A methionine at the very tip of the chain formed part of the site on the target, a minor capsid protein, where a 67-residue minibinder was modelled. All structures and binding effects described here are computed estimates that only experiments could confirm.

Target sequence: MMKPIPRSLLIHTAAVVAEKTDRWGEISETSTETLKYVRIEPTESYTSDKQNNRVKVDAVMYYDCRNSSPSNFKFVPGAKVIFEKMEYRIASIKRYDTNAPHHYEIGLSL

Starting binder: NFELDFDEEYKGIKYYVSYQQLKNGKLIIFIFHLKKNRLRHVAQEIIPGKSKKLALKEIEKIIKELQ

Predicted structure:
Amino acid sequence: MMKPIPRSLLIHTAAVVAEKTDRWGEISETSTETLKYVRIEPTESYTSDKQNNRVKVDAVMYYDCRNSSPSNFKFVPGAKVIFEKMEYRIASIKRYDTNAPHHYEIGLSL
Amino acid sequence: NFELDFDEEYKGIKYYVSYQQLKNGKLIIFIFHLKKNRLRHVAQEIIPGKSKKLALKEIEKIIKELQ
């Protein structure tokens, strides 16, 4: 028995851009995915990175594992997220699940 | 088996409940509110899942405590 976040609440579209750098620090590879049926809300909060540094979270993205598109999207820390002409970086990834993922809460930093 | 449809408004705040049933029969619920067109995840709880009436009562109680 399972109820996802309704698509009627997931009203936003955003782009996720992944960048790789070579050994000289130049960008050698980029890829872009369009996320549909997500919800991006501005916020003023903080999270910790893997080194326990305090990072400001300027927005939160909700991604539903059943109702958002594409399915089975893999979030990577530090990837660029473009929404409403703002460029964010993924600062935190929180998955809400037990046996199977329900939804994600993605912290976005300017 | 049953489905929960919960869509309640309290003082201009609309609440939505999403959920997933656990292997032990309990429900993990995720409560969101929509206020001034802003969506926020405001609660996550594990509640009894074998009675729709009891589950709805627990959800209503949690939402009233968020006020």
């Amino acid at each position: 028995m399972m109820k996802p976040i309704p698509r009627s609440l997931l009203i936003h579209t955003a782009a996720v851009v992944a960048e790789k750098t070579d050994r000289w620090g130049e960008i050698s590879e980029t890829s872009t995915e369009t996320l549909k049926y997500v919800r991006i809300e501005p916020t003023e909060s903080y999270t910790s990175d893997k080194q326990n540094n305090r990072v400001k979270v300027d927005a939160v993205m909700y991604y539903d594992c059943r109702n958002s598109s594409p399915s089975n999207f893999k979030f990577v820390p530090g990837a660029k997220v473009i929404f409403e002409k703002m460029e964010y970086r993924i600062a935190s990834i929180k998955r809400y699940d037990t046996n199977a993922p329900h939804h994600y809460e993605i912290g976005l930093s300017l | 088996n049953f489905e929960l449809d919960f869509d309640e408004e309290y003082k201009g705040i609309k609440y939505y409940v999403s959920y997933q049933q656990l292997k032990n029969g309990k429900l993990i619920i995720f409560i969101f509110h929509l206020k001034k067109n802003r969506l926020r995840h405001v609660a996550q709880e594990i509640i009894p899942g074998k009675s729709k009436k009891l589950a709805l009562k627990e959800i209503e109680k949690i939402i009233k405590e968020l006020q």

The binder's second strand lay along the target's N-terminal residues. Its third strand offered F30 and F32 to a patch including the target's Y62 and H103, and its fourth reached the target's R39, E41 and Y96. Each step was compared with the parent, the best design up to that point.

Binding to the target after the mutations Y16V and H41I was predicted to be about unchanged. In the second strand, Y16 had rested against the target's L9, whereas valine only grazed its P6. In the fourth, H41 had touched the target's Y62 and Y96 and hydrogen-bonded to Y62 through its backbone, while isoleucine kept just a faint touch on Y62. New contacts, including the binder's F30 with the target's T98, may have offset these losses. The parent stayed.

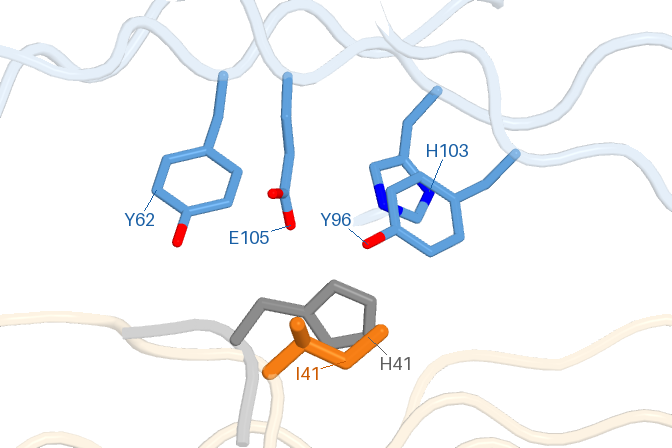
H41I near the target's Y62, Y96, H103 and E105, with the old side chain gray, the new one orange and target residues blue. Here and below, any dashes link polar atoms that lie close in one sampled model; the text follows the consensus of the predictions, so the two can differ.

The binder bearing L39Y was predicted to underperform the parent by a wide margin. This fourth-strand leucine had nestled against the target's L9, R39 and E41, with a backbone hydrogen bond to E41. With tyrosine, no reliable bound arrangement emerged, perhaps because a large, rigid ring could not fit the same space.

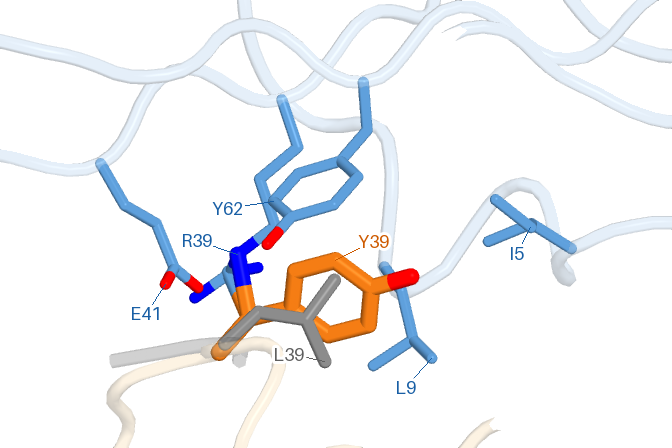
L39Y beside the target's I5, L9, R39, E41 and Y62.

Swapping in L39H was expected to leave a much weaker binder. Again the complex could not be modelled with confidence. Histidine is smaller than tyrosine but also flat and polar, and probably a poor match for the target's L9 and the hydrocarbon stretches of its R39 and E41.

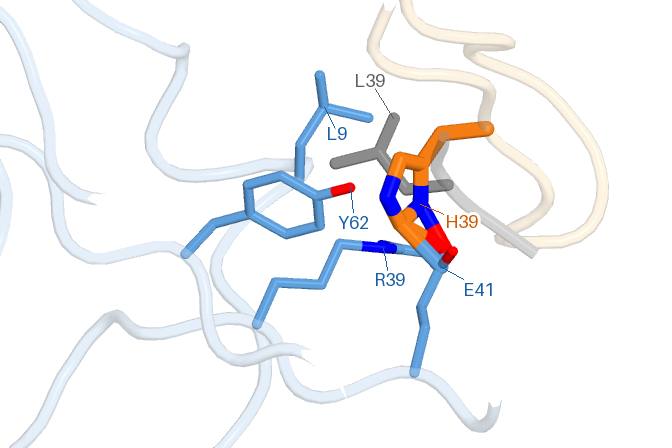
L39H among the target's L9, R39, E41 and Y62.

Predicted binding after Y19S and L39M was sharply reduced, with no dependable placement on the target. In the second strand, Y19 had covered the target's M1, M2 and K3 and paired with the K3 backbone. Serine removed that broad surface, while methionine replaced the branched leucine with a flexible chain. Either could have been responsible, and the starting design remained the parent.

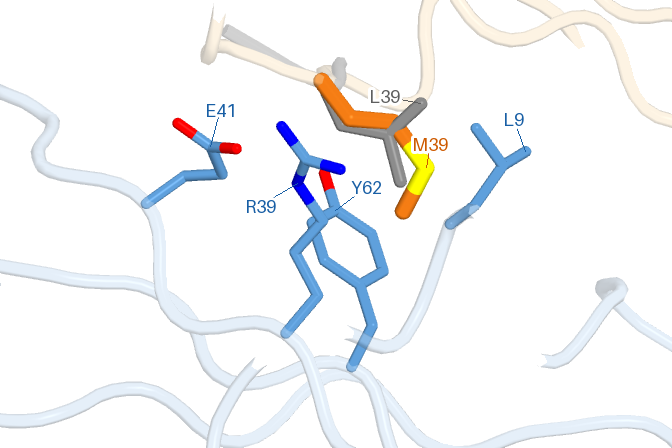
L39M with the target's L9, R39, E41 and Y62.

The binder bearing Q20D far outperformed the parent in the predictions. This second-strand glutamine had touched the target's M2 and hydrogen-bonded to its A100 backbone. Aspartate kept the M2 contact, settled against T98 and hydrogen-bonded to T98 and N99. The binder's Q21 backbone also bonded to N99, and its F30 reached T98, although a few other contacts lapsed. A short carboxylate apparently suited the hydroxyl and amide groups of this target loop. Q20D was carried forward.

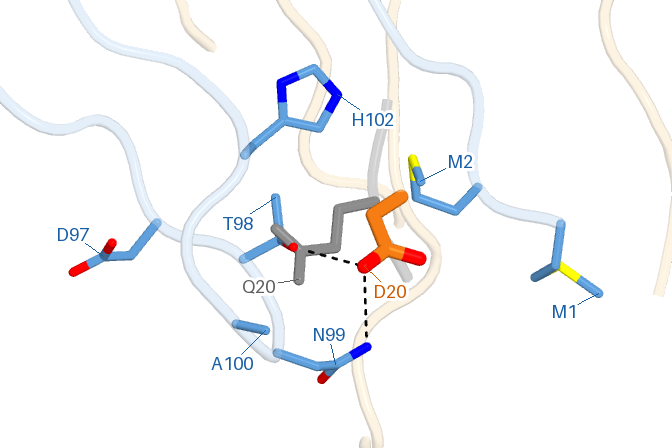
Q20D near the target's M1, M2, D97, T98, N99, A100 and H102.

Swapping in H41K was predicted to give a stronger binder. Lysine retained the histidine's contact and backbone bond with the target's Y62, as well as a hydrogen bond to its H103. It gave up contact with Y96 but formed a salt bridge with the target's E105. That charge pairing, open to a long side chain ending in an amine, was the likely benefit. H41K joined the parent.

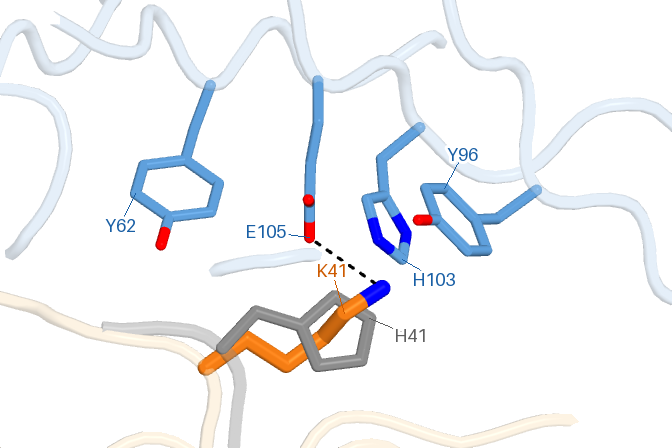
H41K beside the target's Y62, Y96, H103 and E105.

Binding after D20Q and Q21P was computed to be greatly reduced. Glutamine returned to the target's A100 backbone and touched H102, abandoning the bonds to T98 and N99. Next door, Q21 had made backbone hydrogen bonds to the target's M1 and N99, whereas proline, which has no amide hydrogen, merely leaned on M1 and M2. This step alone could not divide the cost between them.

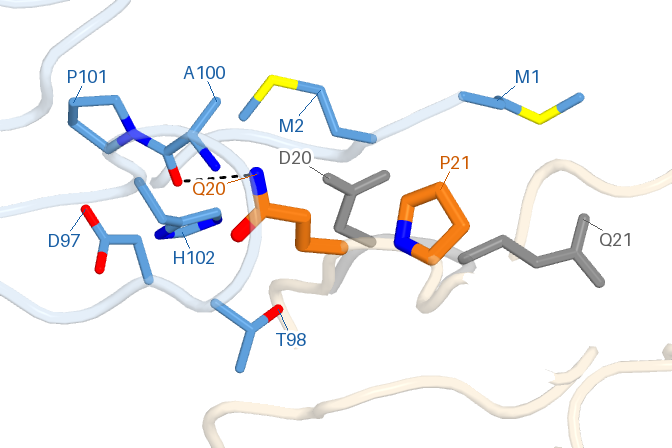
D20Q and Q21P near the target's M1, M2, D97, T98, A100, P101 and H102.

The binder bearing F32W was predicted to perform like the parent. Tryptophan kept this third-strand position against the target's I5 and Y62 and extended to H103. However, the binder's S18 lost its hydrogen bonds to the backbone of the target's P4 and I5. The larger ring seemed to fit without a net benefit, and phenylalanine stayed.

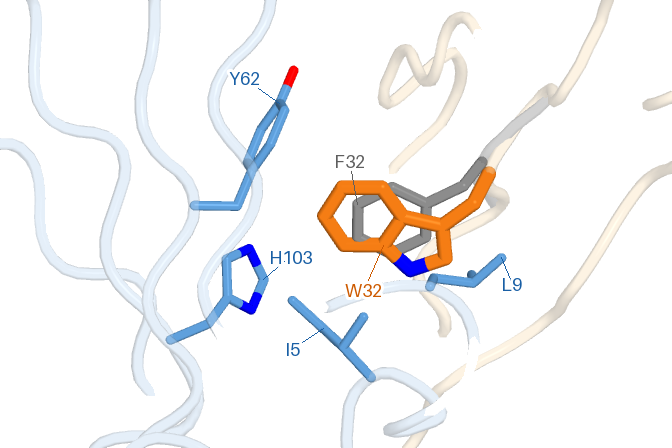
F32W among the target's I5, L9, Y62 and H103.

Swapping in V17I was expected to leave an equally good binder. Both side chains at this second-strand position only brushed the target's K3, so the extra carbon probably had little to act on. The mutation was not kept.

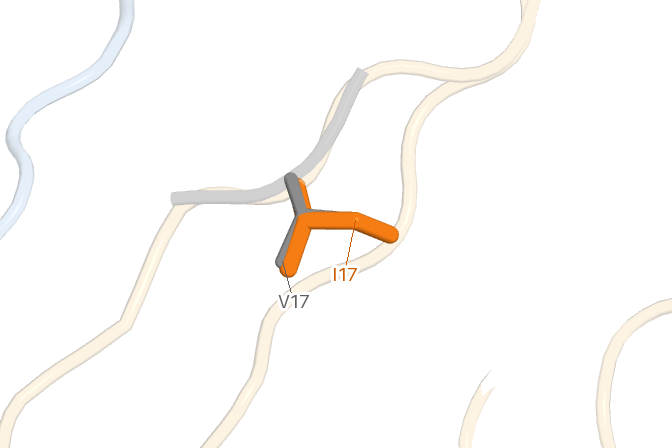
V17I, with no target residue close enough to be drawn.

Predicted binding after D20Q alone fell steeply. Glutamine touched the target's M2 and H102 and bonded to its A100 backbone, but the bonds to T98 and N99 disappeared. The binder's I28 and F30 also left T98, and its Q21 backbone released N99. The reversal was thus costly even without proline, suggesting that aspartate held several neighbours against this loop.

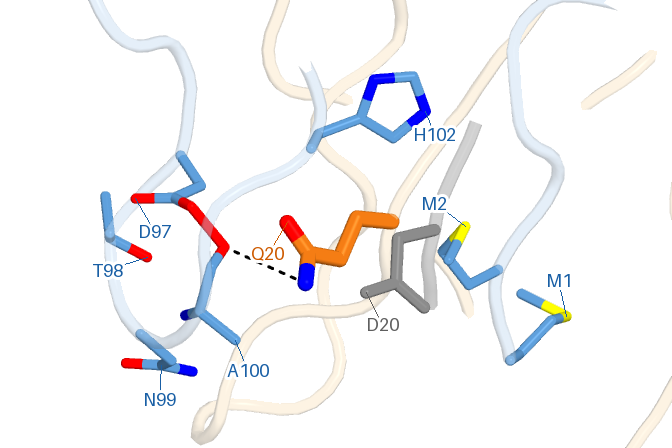
D20Q with the target's M1, M2, D97, T98, N99, A100 and H102.

The binder bearing F32W and K36N roughly matched the parent in the predictions. Tryptophan again added the target's H103 to its contacts with I5 and Y62, and the binder's S18 again lost its hydrogen bonds. Position 36, in a binder loop, made no lasting contact as either lysine or asparagine. Neither mutation was retained.

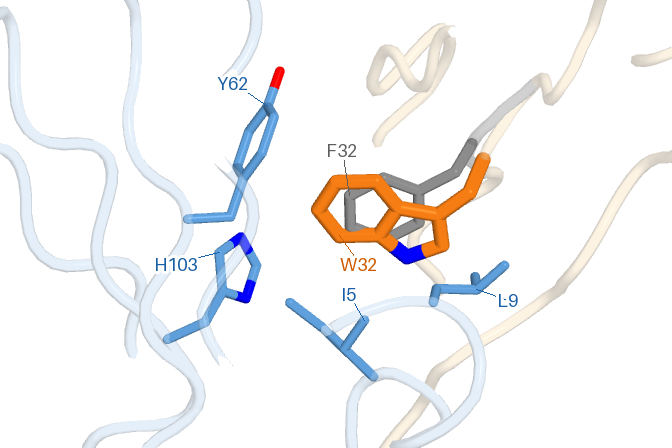
F32W beside the target's I5, L9, Y62 and H103.

Swapping in Q44L was predicted to leave a far weaker binder. The fourth-strand glutamine had lain against the target's Y96, while leucine found no stable partner. Contacts also shifted elsewhere: the binder's S18 lost its hydrogen bonds, and the salt bridge to the target's K3 passed from the binder's D5 to its D7. The binder may have sat differently, but these changes did not clearly explain so large a drop.

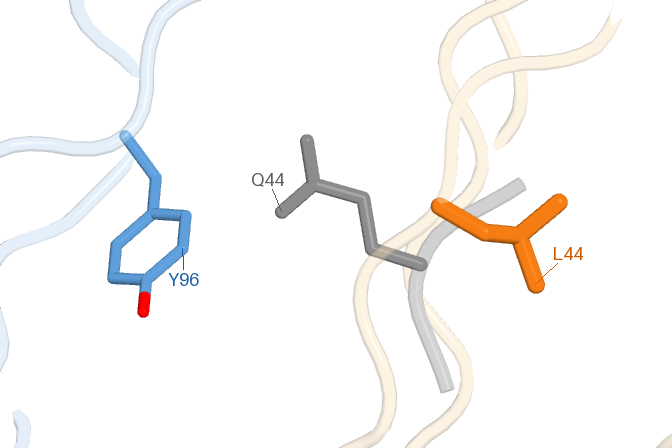
Q44L near the target's Y96.

Binding after F2M was computed to be essentially unchanged. In this loop at the binder's N terminus, phenylalanine and methionine both rested on the target's M1. Either hydrophobic side chain appeared adequate, and the parent stood.

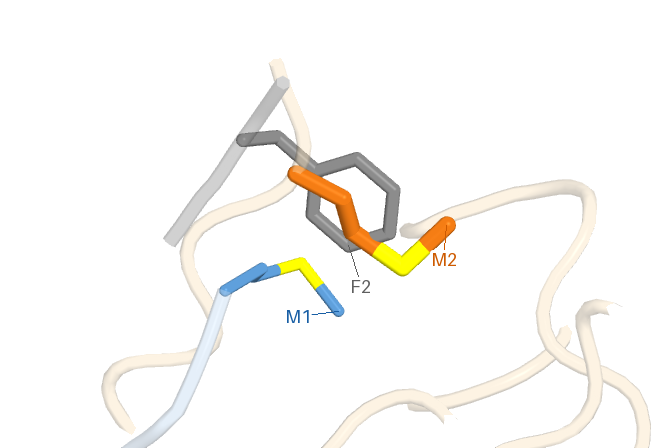
F2M next to the target's M1.

The binder bearing D7E and Q21R was predicted to outperform the parent. Position 7, in the first strand, had no persistent target contact before or after. Arginine at 21 kept the backbone bond to the target's N99 but lost the one to M1, while the binder's K41 gained contact with the target's Y96. These contacts did not readily account for the gain, and neither mutation could be credited alone. Both were carried forward.

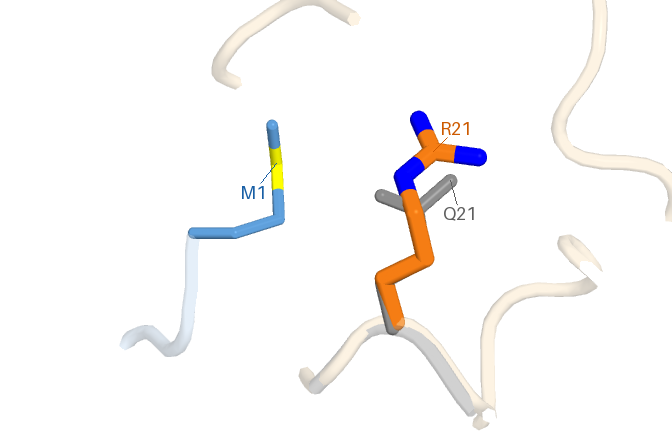
Q21R near the target's M1.

Swapping in F6Y and F30I was expected to weaken the binder greatly. Position 6, in a binder loop, only skimmed the target's K3 with either ring. In the third strand, F30 had sat against the target's T98, H102 and H103, but isoleucine touched M2 instead. The binder's S18 and Y19 also lost hydrogen bonds to the target's N-terminal backbone. Losing the ring at 30 was a plausible cause, though it was not tested separately.

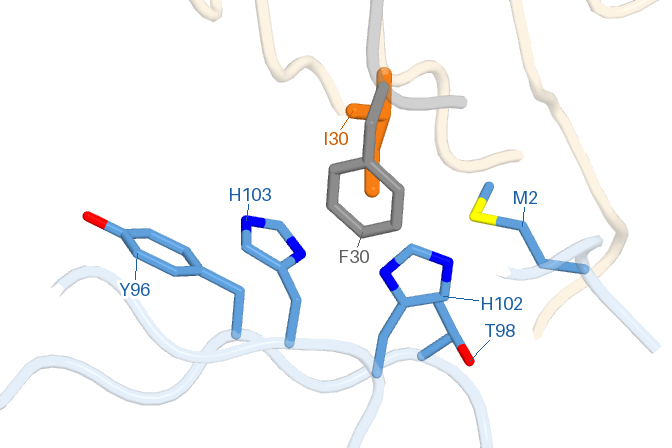
F30I among the target's M2, Y96, T98, H102 and H103.

Predicted binding after F30Y was reduced. Tyrosine stayed against the target's H102 and H103 but exchanged T98 for Y96. The binder's D20 and R21 lost their hydrogen bonds to the target's N99, and its I28 left T98. The added hydroxyl may have nudged that loop away, so phenylalanine was kept.

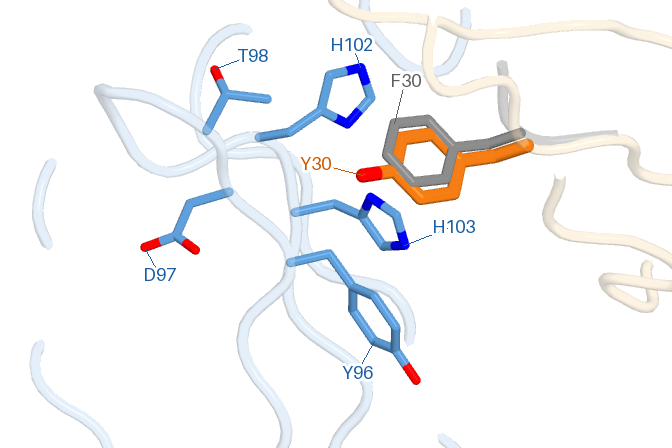
F30Y beside the target's Y96, D97, T98, H102 and H103.

The binder bearing I28L was predicted to perform about as well as the parent. Both isomers at this third-strand position lay against the target's T98, suggesting that the exact branching mattered little. The parent was unchanged.

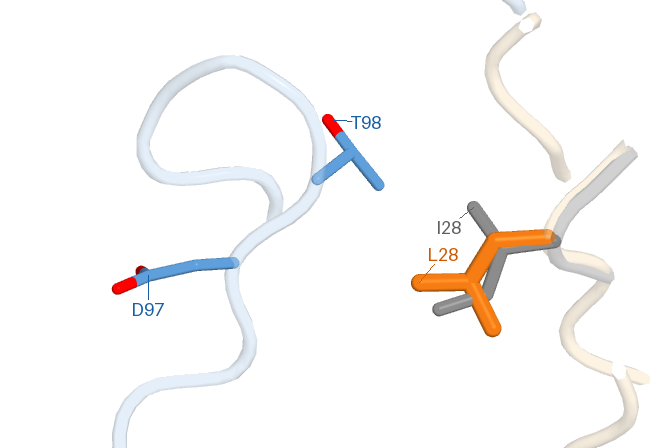
I28L near the target's D97 and T98.

The best design overall carried D7E, Q20D, Q21R and H41K. It was predicted to bind far better than the starting design, with a confidently modelled interface.

Final binder: NFELDFEEEYKGIKYYVSYDRLKNGKLIIFIFHLKKNRLRKVAQEIIPGKSKKLALKEIEKIIKELQ

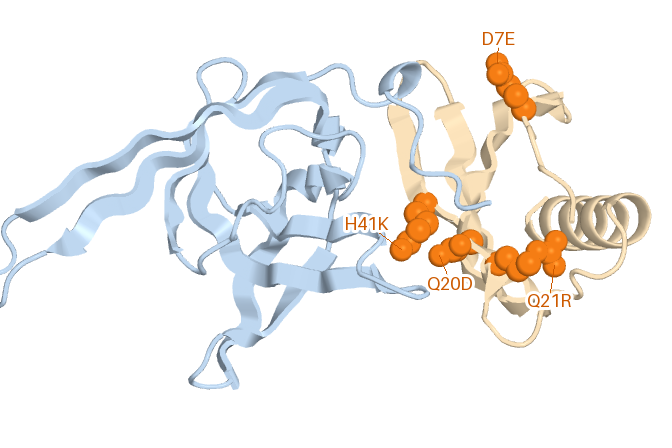
The final complex, with the target pale blue, the binder pale orange and side chains that differ from the start shown as orange spheres.

For this target, the predictions favored a short acidic side chain at binder position 20, bonding to the target's T98 and N99, and a lysine at 41, pairing with its E105. They favored leucine at 39 against the target's L9, R39 and E41, phenylalanine at 30 against its T98, H102 and H103, and either phenylalanine or tryptophan at 32 over its I5 and Y62. The binder's S18 and Y19 followed the target's N-terminal backbone, and E7 and R21 were favored as a pair. Conservative changes were tolerated at binder positions 2, 17 and 28. The predictions argued against glutamine at 20, polar rings at 39, tyrosine at 30 and leucine in place of Q44, as well as the combinations Y19S with L39M and F6Y with F30I.